Biochemist: The target is an Rrf2 family transcriptional regulator from Corynebacterium: MHVTRFSDLGLRIIMTCGAGRDARHTVKSLSEDIAAPATHVAKVVARLGELGLVSNTRGRGGGVSLSDKAYSWRLGDVLRELEGQGPLVDCFDPPCPFAAANCLLERKLAAAQEAFFAALDDTTIGELVTSAPAPAQGFLGMPRIVG

The starting antibody Fv, numbered sequentially along each chain, is: VH: QVQLQESGPGLVAPSQSLSITCTVSGFSLQNYGFNWVRQPPGKGLEWLGMIPTDGTAFYNSALKSRLSISKDNSKSQVFLKMNSLHTDDTARYYCARGEAPVMKYWGQGTTVTVSS VL: DIVLTQSPASLSASVGETVTITCRASGNIKGRVAWYQQKQGKSPQLLVYYASLLEDGVPSRFSGSGSGTQYSLKINSLQPDDFGSYYCQHNDRIHTFGGGTKLEIK

In silico complex, binder last:
């Protein structure tokens, strides 16, 4: 099982913005820092903005930053939104003969999927970004934000 | 601005099928999951199911055999179908945007009465 | 599946009073609780998420609290606009609602 490239990029953007909270980022600078195409970064930033996890302010002095609300979000919920909660198996395409029979396999896979996200629900984005190693912050080293 | 609008048949006979459409505007439908929730007169909210961004819906286990949720991204519409209606399916039906953790944006709801 | 039990089912109070509504879960839901307000004839509106965080635009007289299986919504200094129904909700892939609490003006 793999986190999608879209979600992986979303998490990297969140970590990068959180690590350099005092600096504003741009799609261009994030593309360079993460070594990902600017078009992909732009799409993920737009999605994170729609979710309210980042602010993307255009114009002079603008940029991409974590929203204050993002710090309270649980990591599991961020991934639920980025990955989606679609079932691991689709009992209706192709049709499964057991779909209407309350299938045990479907229930077990659904429970396993939820357990994956639930394991991440004990960690907030705020906890994640404040625990980041200080060396990763380089010249713009983010002060450790306590409490 | 984010807007959701349900439209449905109003009155349906028992044993027939119910179809409700949620038309959305102010955002790209393909980027969000959508829920269906109903509320019988004078009663509480009951979650029916959702369609995630990938389009593979899942349902309240008690109602699963009678429900179908689908969407058309190009029309900005989400659909609820319920088969084999009973009079206790009489309710106000809502669509709501959100996969997790909450449902922040709701339509006005549409009332469906199941009666002979 | 998690079951949410709200109490009381109905409550009468006067403007200016403080009320508390409770939500008990059948298992530990680890603070994954939201509260919704539904005014007569209107759609539900989100008030609180993650047990205690206020949604934008919600007055600070609303507060949520709790942990484990016990959660509550407190409304200080009731205003005329606060009367209606209140629902707790939990999400763990499916959404589960409590039975609701109707708050009526005395």

Structural biologist: All the structures and outcomes here are computed predictions, untested by experiment.

Biochemist: Take H: and L: as the binder's heavy and light chains, leaving target residues unprefixed. After H:P101E, does the binder attach better?

Structural biologist: No, it is predicted to attach far less well. H:Pro101 in CDR-H3 rests against Asp77, and the variant has no reliable binding position. Glutamate probably brings repulsion next to that aspartate. The starting design remains our reference, the best so far.

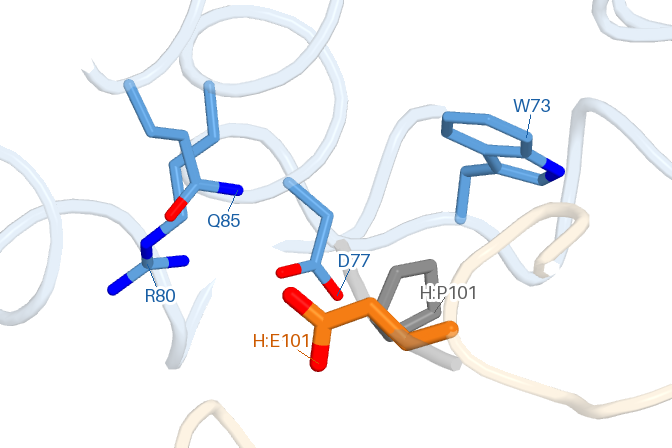
H:P101E near Trp73, Asp77 and Arg80, with the old side chain gray, the new one orange and target residues blue. Only one of the repeated predictions is pictured each time, with dashes for its possible hydrogen bonds; the text goes by what most predictions agree on, which may be fewer bonds.

Biochemist: Is H:Y32E with L:G31A worth it?

Structural biologist: Probably not; predicted binding falls sharply. H:Tyr32 in CDR-H1 lies against Glu50, while L:Gly31 in CDR-L1 grazes Arg74. The edited binder cannot be placed with confidence. Trading a ring for an acid beside Glu50 looks unfavorable, though this round doesn't separate the edits.

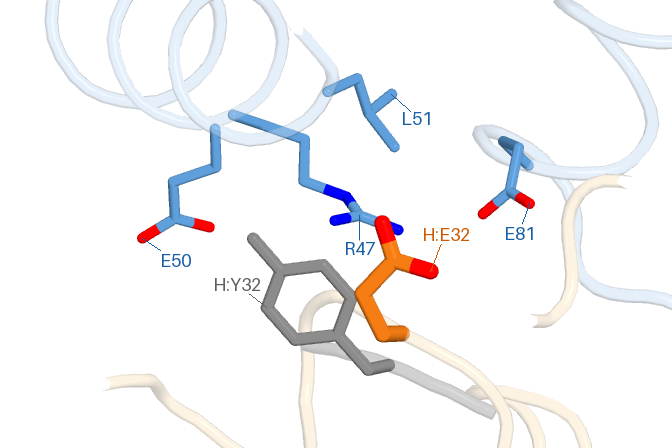
H:Y32E overlaid on the reference pose, near Arg47, Glu50 and Leu51.

Biochemist: Would H:A100H plus L:R32Y make binding worse or better?

Structural biologist: Much worse, in the model. H:Ala100 in CDR-H3 touches Arg80 and hydrogen-bonds through its backbone to Glu81. L:Arg32 in CDR-L1 forms salt bridges with Asp77 and Asp121, despite the positive Arg80 nearby. No convincing arrangement emerges afterward. Histidine may crowd its site, and tyrosine cannot replace arginine's charge.

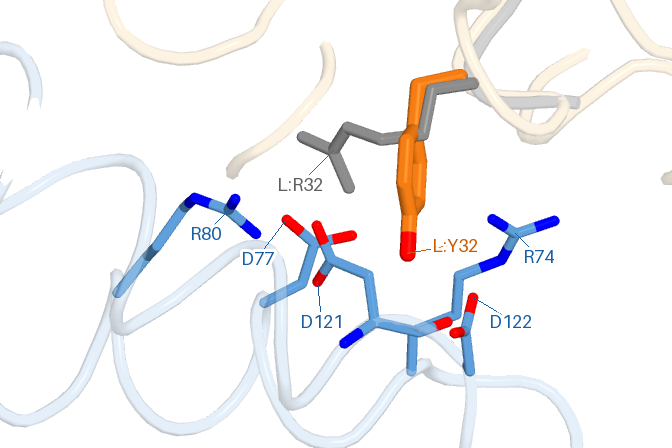
L:R32Y overlaid on the reference pose, near Asp77, Arg80 and Asp121.

Biochemist: Do H:A57P and H:P101S together tighten or loosen the complex?

Structural biologist: Neither; modelled binding is about the same, so the reference stays. H:Pro57 in CDR-H2 loses alanine's faint contact with Pro87, and H:Ser101 only brushes Asp77. Perhaps compensating, H:Tyr32 gains a hydrogen bond to the Glu50 backbone and H:Ala100 meets Trp73. A small neutral residue seems acceptable where glutamate is not.

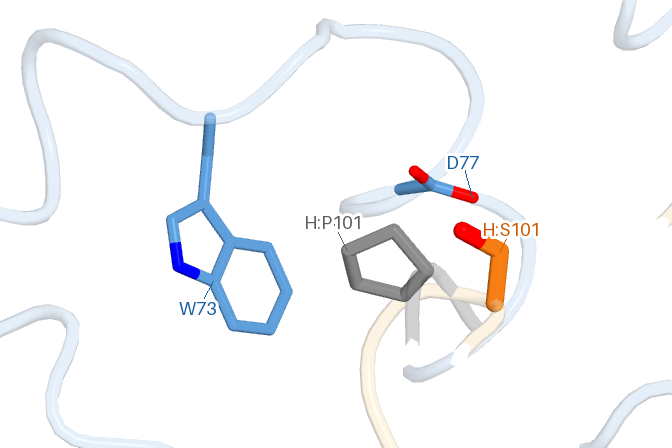
H:P101S beside Trp73 and Asp77.

Biochemist: Does the binder attach better with H:Y32K and L:Y50R?

Structural biologist: No, predicted attachment is far weaker. L:Tyr50 in CDR-L2 nestles against Trp73, Arg74 and Asp77, hydrogen-bonding to Asp77 and the Arg74 backbone. Its ring goes, as does that of H:Tyr32 beside Glu50, and the binder's position becomes uncertain. Positive charges near these acids apparently cannot make up for both rings.

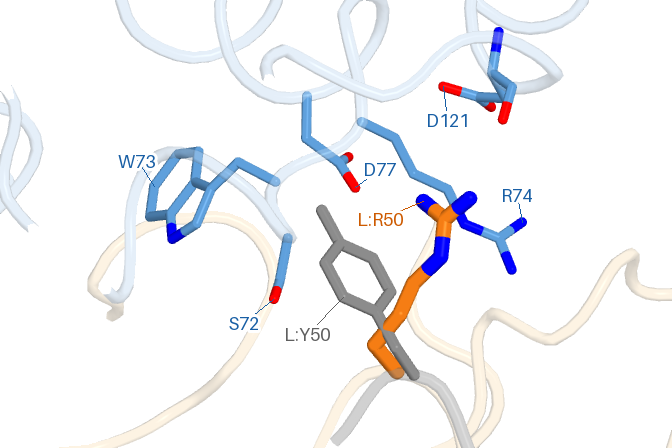
L:Y50R overlaid on the reference pose, near Trp73, Arg74 and Asp77.

Biochemist: What about L:E55D? Is it worthwhile?

Structural biologist: Probably, yes. A gain in binding is predicted, and this becomes the reference. L:Glu55 in CDR-L2 forms a salt bridge with Lys69, whereas the shorter aspartate has no lasting target contact. Elsewhere, H:Tyr32 settles against Arg47 and H:Thr53 against Gly84. The binder may sit a little differently, since the local change doesn't explain the gain.

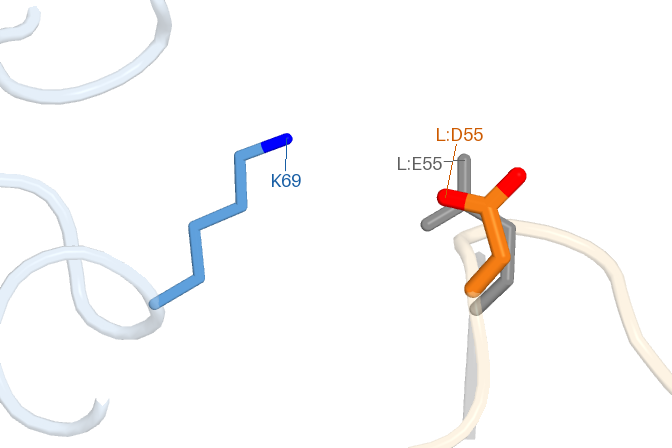
L:E55D with the target's Lys69.

Biochemist: Hypothetically, is binding better or worse with L:R93P?

Structural biologist: Far worse, by prediction. L:Arg93 in CDR-L3 leans on Pro87, and the proline variant finds no dependable fit. Proline removes the long side chain and constrains the backbone, so either lost packing or a distorted loop could be responsible.

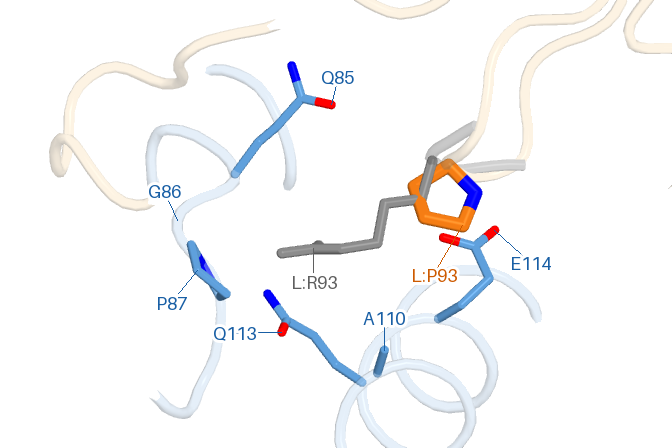
L:R93P overlaid on the reference pose, near Pro87, Ala110 and Glu114.

Biochemist: Does H:Y32E alone tighten or loosen the complex?

Structural biologist: It greatly loosens the modelled complex. In this reference, H:Tyr32 lies against Arg47 and hydrogen-bonds to it; glutamate leaves the placement unresolved. Although an acid could pair with Arg47, losing the ring and approaching Glu50 probably cost more. Here the edit does harm without L:G31A.

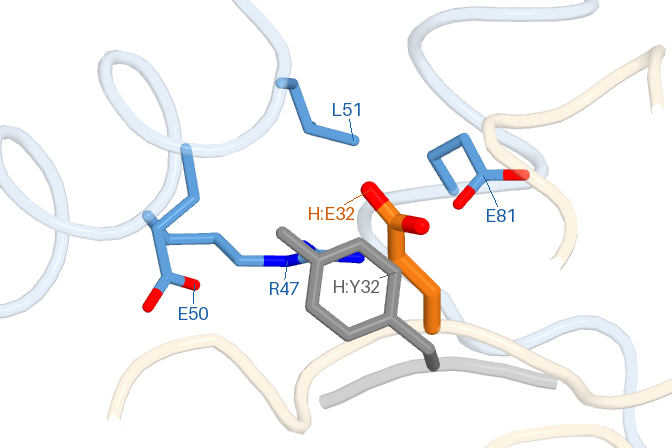
H:Y32E superimposed on the reference pose, with Arg47, Glu50, Leu51 and Glu81.

Biochemist: Is attachment better after L:Y50M and L:L53F?

Structural biologist: No, it is expected to be much poorer, with no trustworthy bound structure. Methionine lacks the ring and hydroxyl that L:Tyr50 offers Trp73, Arg74 and Asp77. Its CDR-L2 neighbor L:Leu53 merely skims Ser72, so I suspect the tyrosine loss, although the bulkier phenylalanine could contribute.

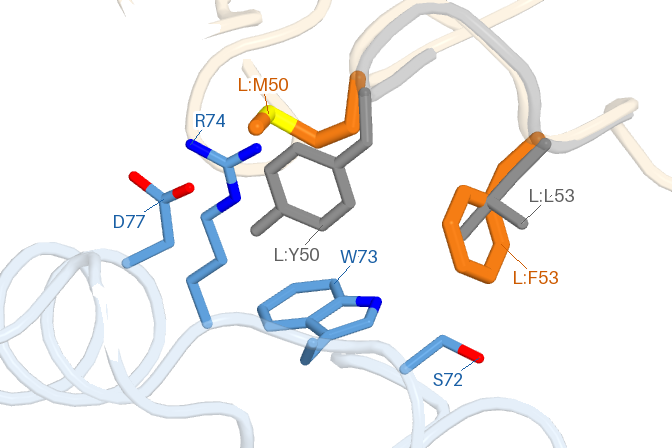
L:Y50M and L:L53F overlaid on the reference pose, near Ser72, Trp73, Arg74 and Asp77.

Biochemist: Are L:G31D and L:D92H worth making?

Structural biologist: Probably not; a large drop in binding is predicted. Before and after, light-chain position 31 only grazes Arg74, and position 92 in CDR-L3 only grazes Glu114. L:Arg93 even gains contact with Glu114. These contacts don't account for the drop.

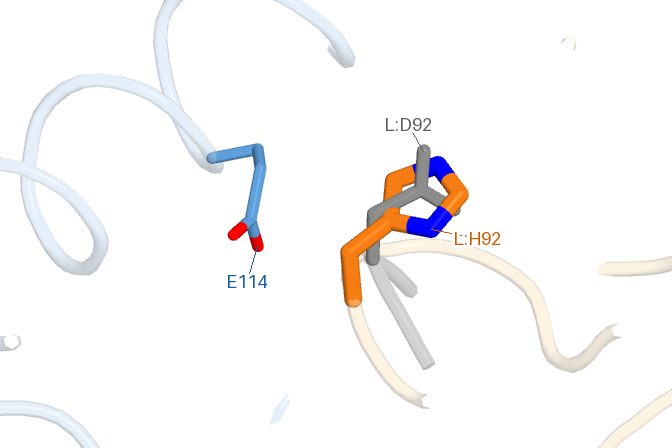
L:D92H beside Glu114.

Biochemist: Would H:G98D with L:Y50R be better or worse for binding?

Structural biologist: Much worse, as computed. H:Gly98 in CDR-H3 lightly touches Glu81, so aspartate might be repelled there, while arginine again replaces the well-connected L:Tyr50 beside positive Arg74. The new contacts can't be established, and either edit could be at fault.

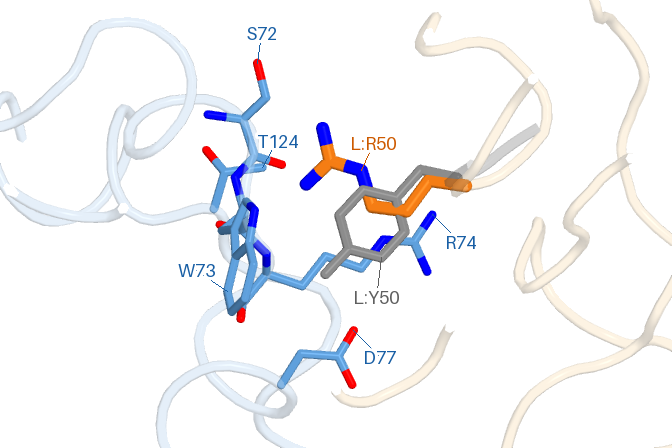
L:Y50R superimposed on the reference pose, with Trp73, Arg74, Asp77 and Thr124.

Biochemist: Do H:N31S and H:Y32F loosen the complex or tighten it?

Structural biologist: They tighten it in the model, and both join L:E55D in the reference. H:Ser31 keeps asparagine's hydrogen bonds, one to Glu50 and one through its own backbone to Arg47. H:Phe32 gives up tyrosine's Arg47 contacts and rests on Glu50, suggesting that the ring matters more than the hydroxyl. Packing is lost between H:Thr53 and Gly84, and between H:Ala100 and Asp77. The gain has no obvious source, and neither edit earns sole credit.

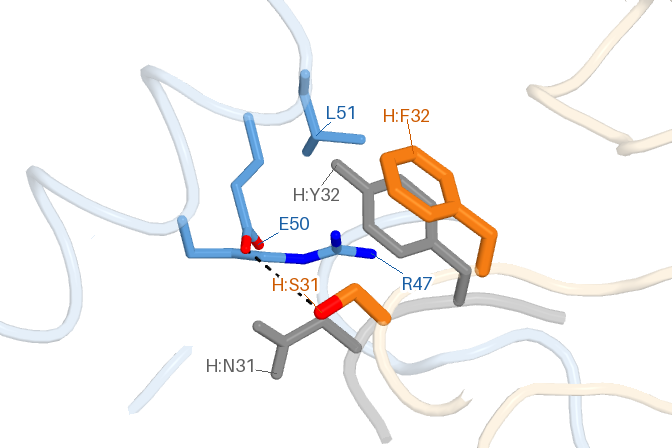
H:N31S and H:Y32F beside Arg47, Glu50 and Leu51.

Biochemist: Does H:A100H by itself help the binder attach?

Structural biologist: No, predicted attachment is far poorer. H:Ala100 makes its backbone hydrogen bond to Glu81, but histidine yields no credible complex. With L:Arg32 intact this round, histidine alone is enough to do the damage, plausibly because its bulk keeps the backbone from approaching.

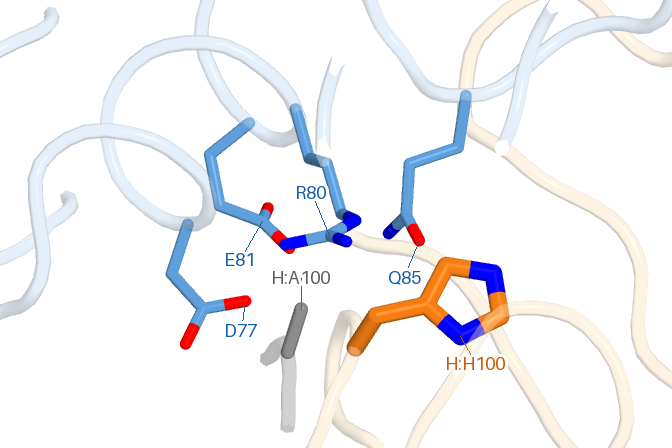
H:A100H overlaid on the reference pose, near Asp77, Arg80 and Glu81.

Biochemist: And H:F34V with H:A100G, is that worth it?

Structural biologist: Probably, yes. Predicted binding improves, and both edits enter the reference. Heavy-chain position 34 in CDR-H1 has no persistent target contact either way, so any effect is presumably indirect. H:Gly100 retains the backbone bond to Glu81. H:Phe32 gains packing against Leu51 and H:Glu99 a salt bridge with Lys69, while H:Met50 loses contact with Gln85. Smaller residues may let the loops settle, though their contributions can't be separated.

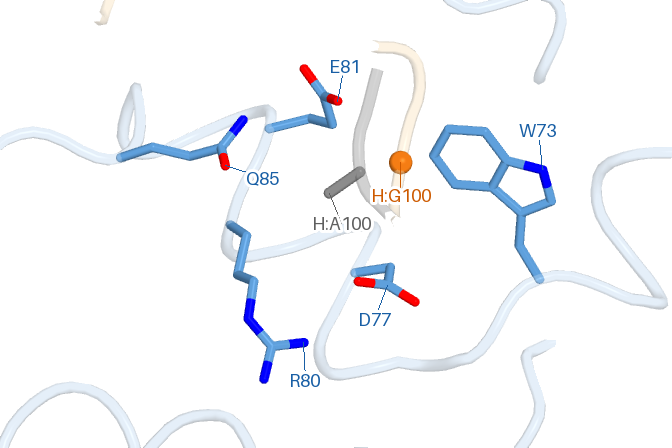
H:A100G near Trp73, Arg80, Glu81 and Gln85.

Biochemist: Which design is best overall?

Structural biologist: The one combining L:E55D, H:N31S, H:Y32F, H:F34V and H:A100G. It is predicted to bind far better than the start, with moderate confidence in its interface. Its sequence is: VH: QVQLQESGPGLVAPSQSLSITCTVSGFSLQSFGVNWVRQPPGKGLEWLGMIPTDGTAFYNSALKSRLSISKDNSKSQVFLKMNSLHTDDTARYYCARGEGPVMKYWGQGTTVTVSS VL: DIVLTQSPASLSASVGETVTITCRASGNIKGRVAWYQQKQGKSPQLLVYYASLLDDGVPSRFSGSGSGTQYSLKINSLQPDDFGSYYCQHNDRIHTFGGGTKLEIK

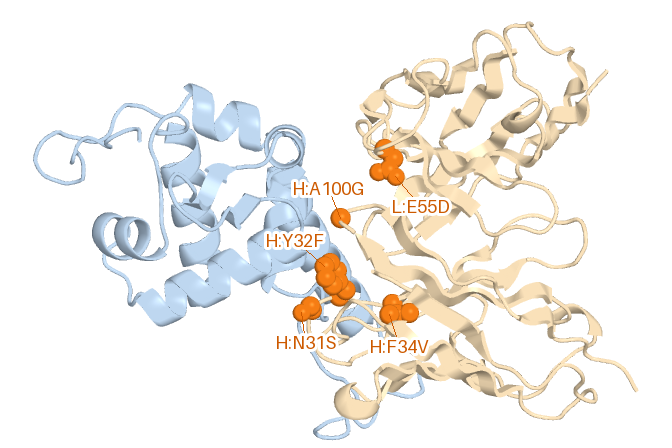
The whole final complex, with the target pale blue, the binder pale orange and side chains that differ from the start as orange spheres.

Biochemist: So what does this target want from a binder?

Structural biologist: The predictions favor aromatic packing at two sites: L:Tyr50 against Trp73, Arg74 and Asp77, where it also hydrogen-bonds, and H:Phe32 against Glu50 and Leu51. Beside the latter, small polar H:Ser31 bonds to Arg47 and Glu50. L:Arg32 supplies positive charge for Asp77 and Asp121, and H:Glu99 negative charge for Lys69. CDR-H3 does best with compact, neutral residues where it approaches the target's acids: glycine or alanine at 100, and proline or perhaps serine at 101. At light-chain position 55, aspartate is preferred over glutamate, even at the cost of a salt bridge.

The predictions disfavor glutamate at heavy-chain positions 32 and 101, histidine at heavy-chain position 100, and proline in place of L:Arg93. On evidence from paired edits only, they also argue against replacing L:Tyr50 or combining L:G31D with L:D92H.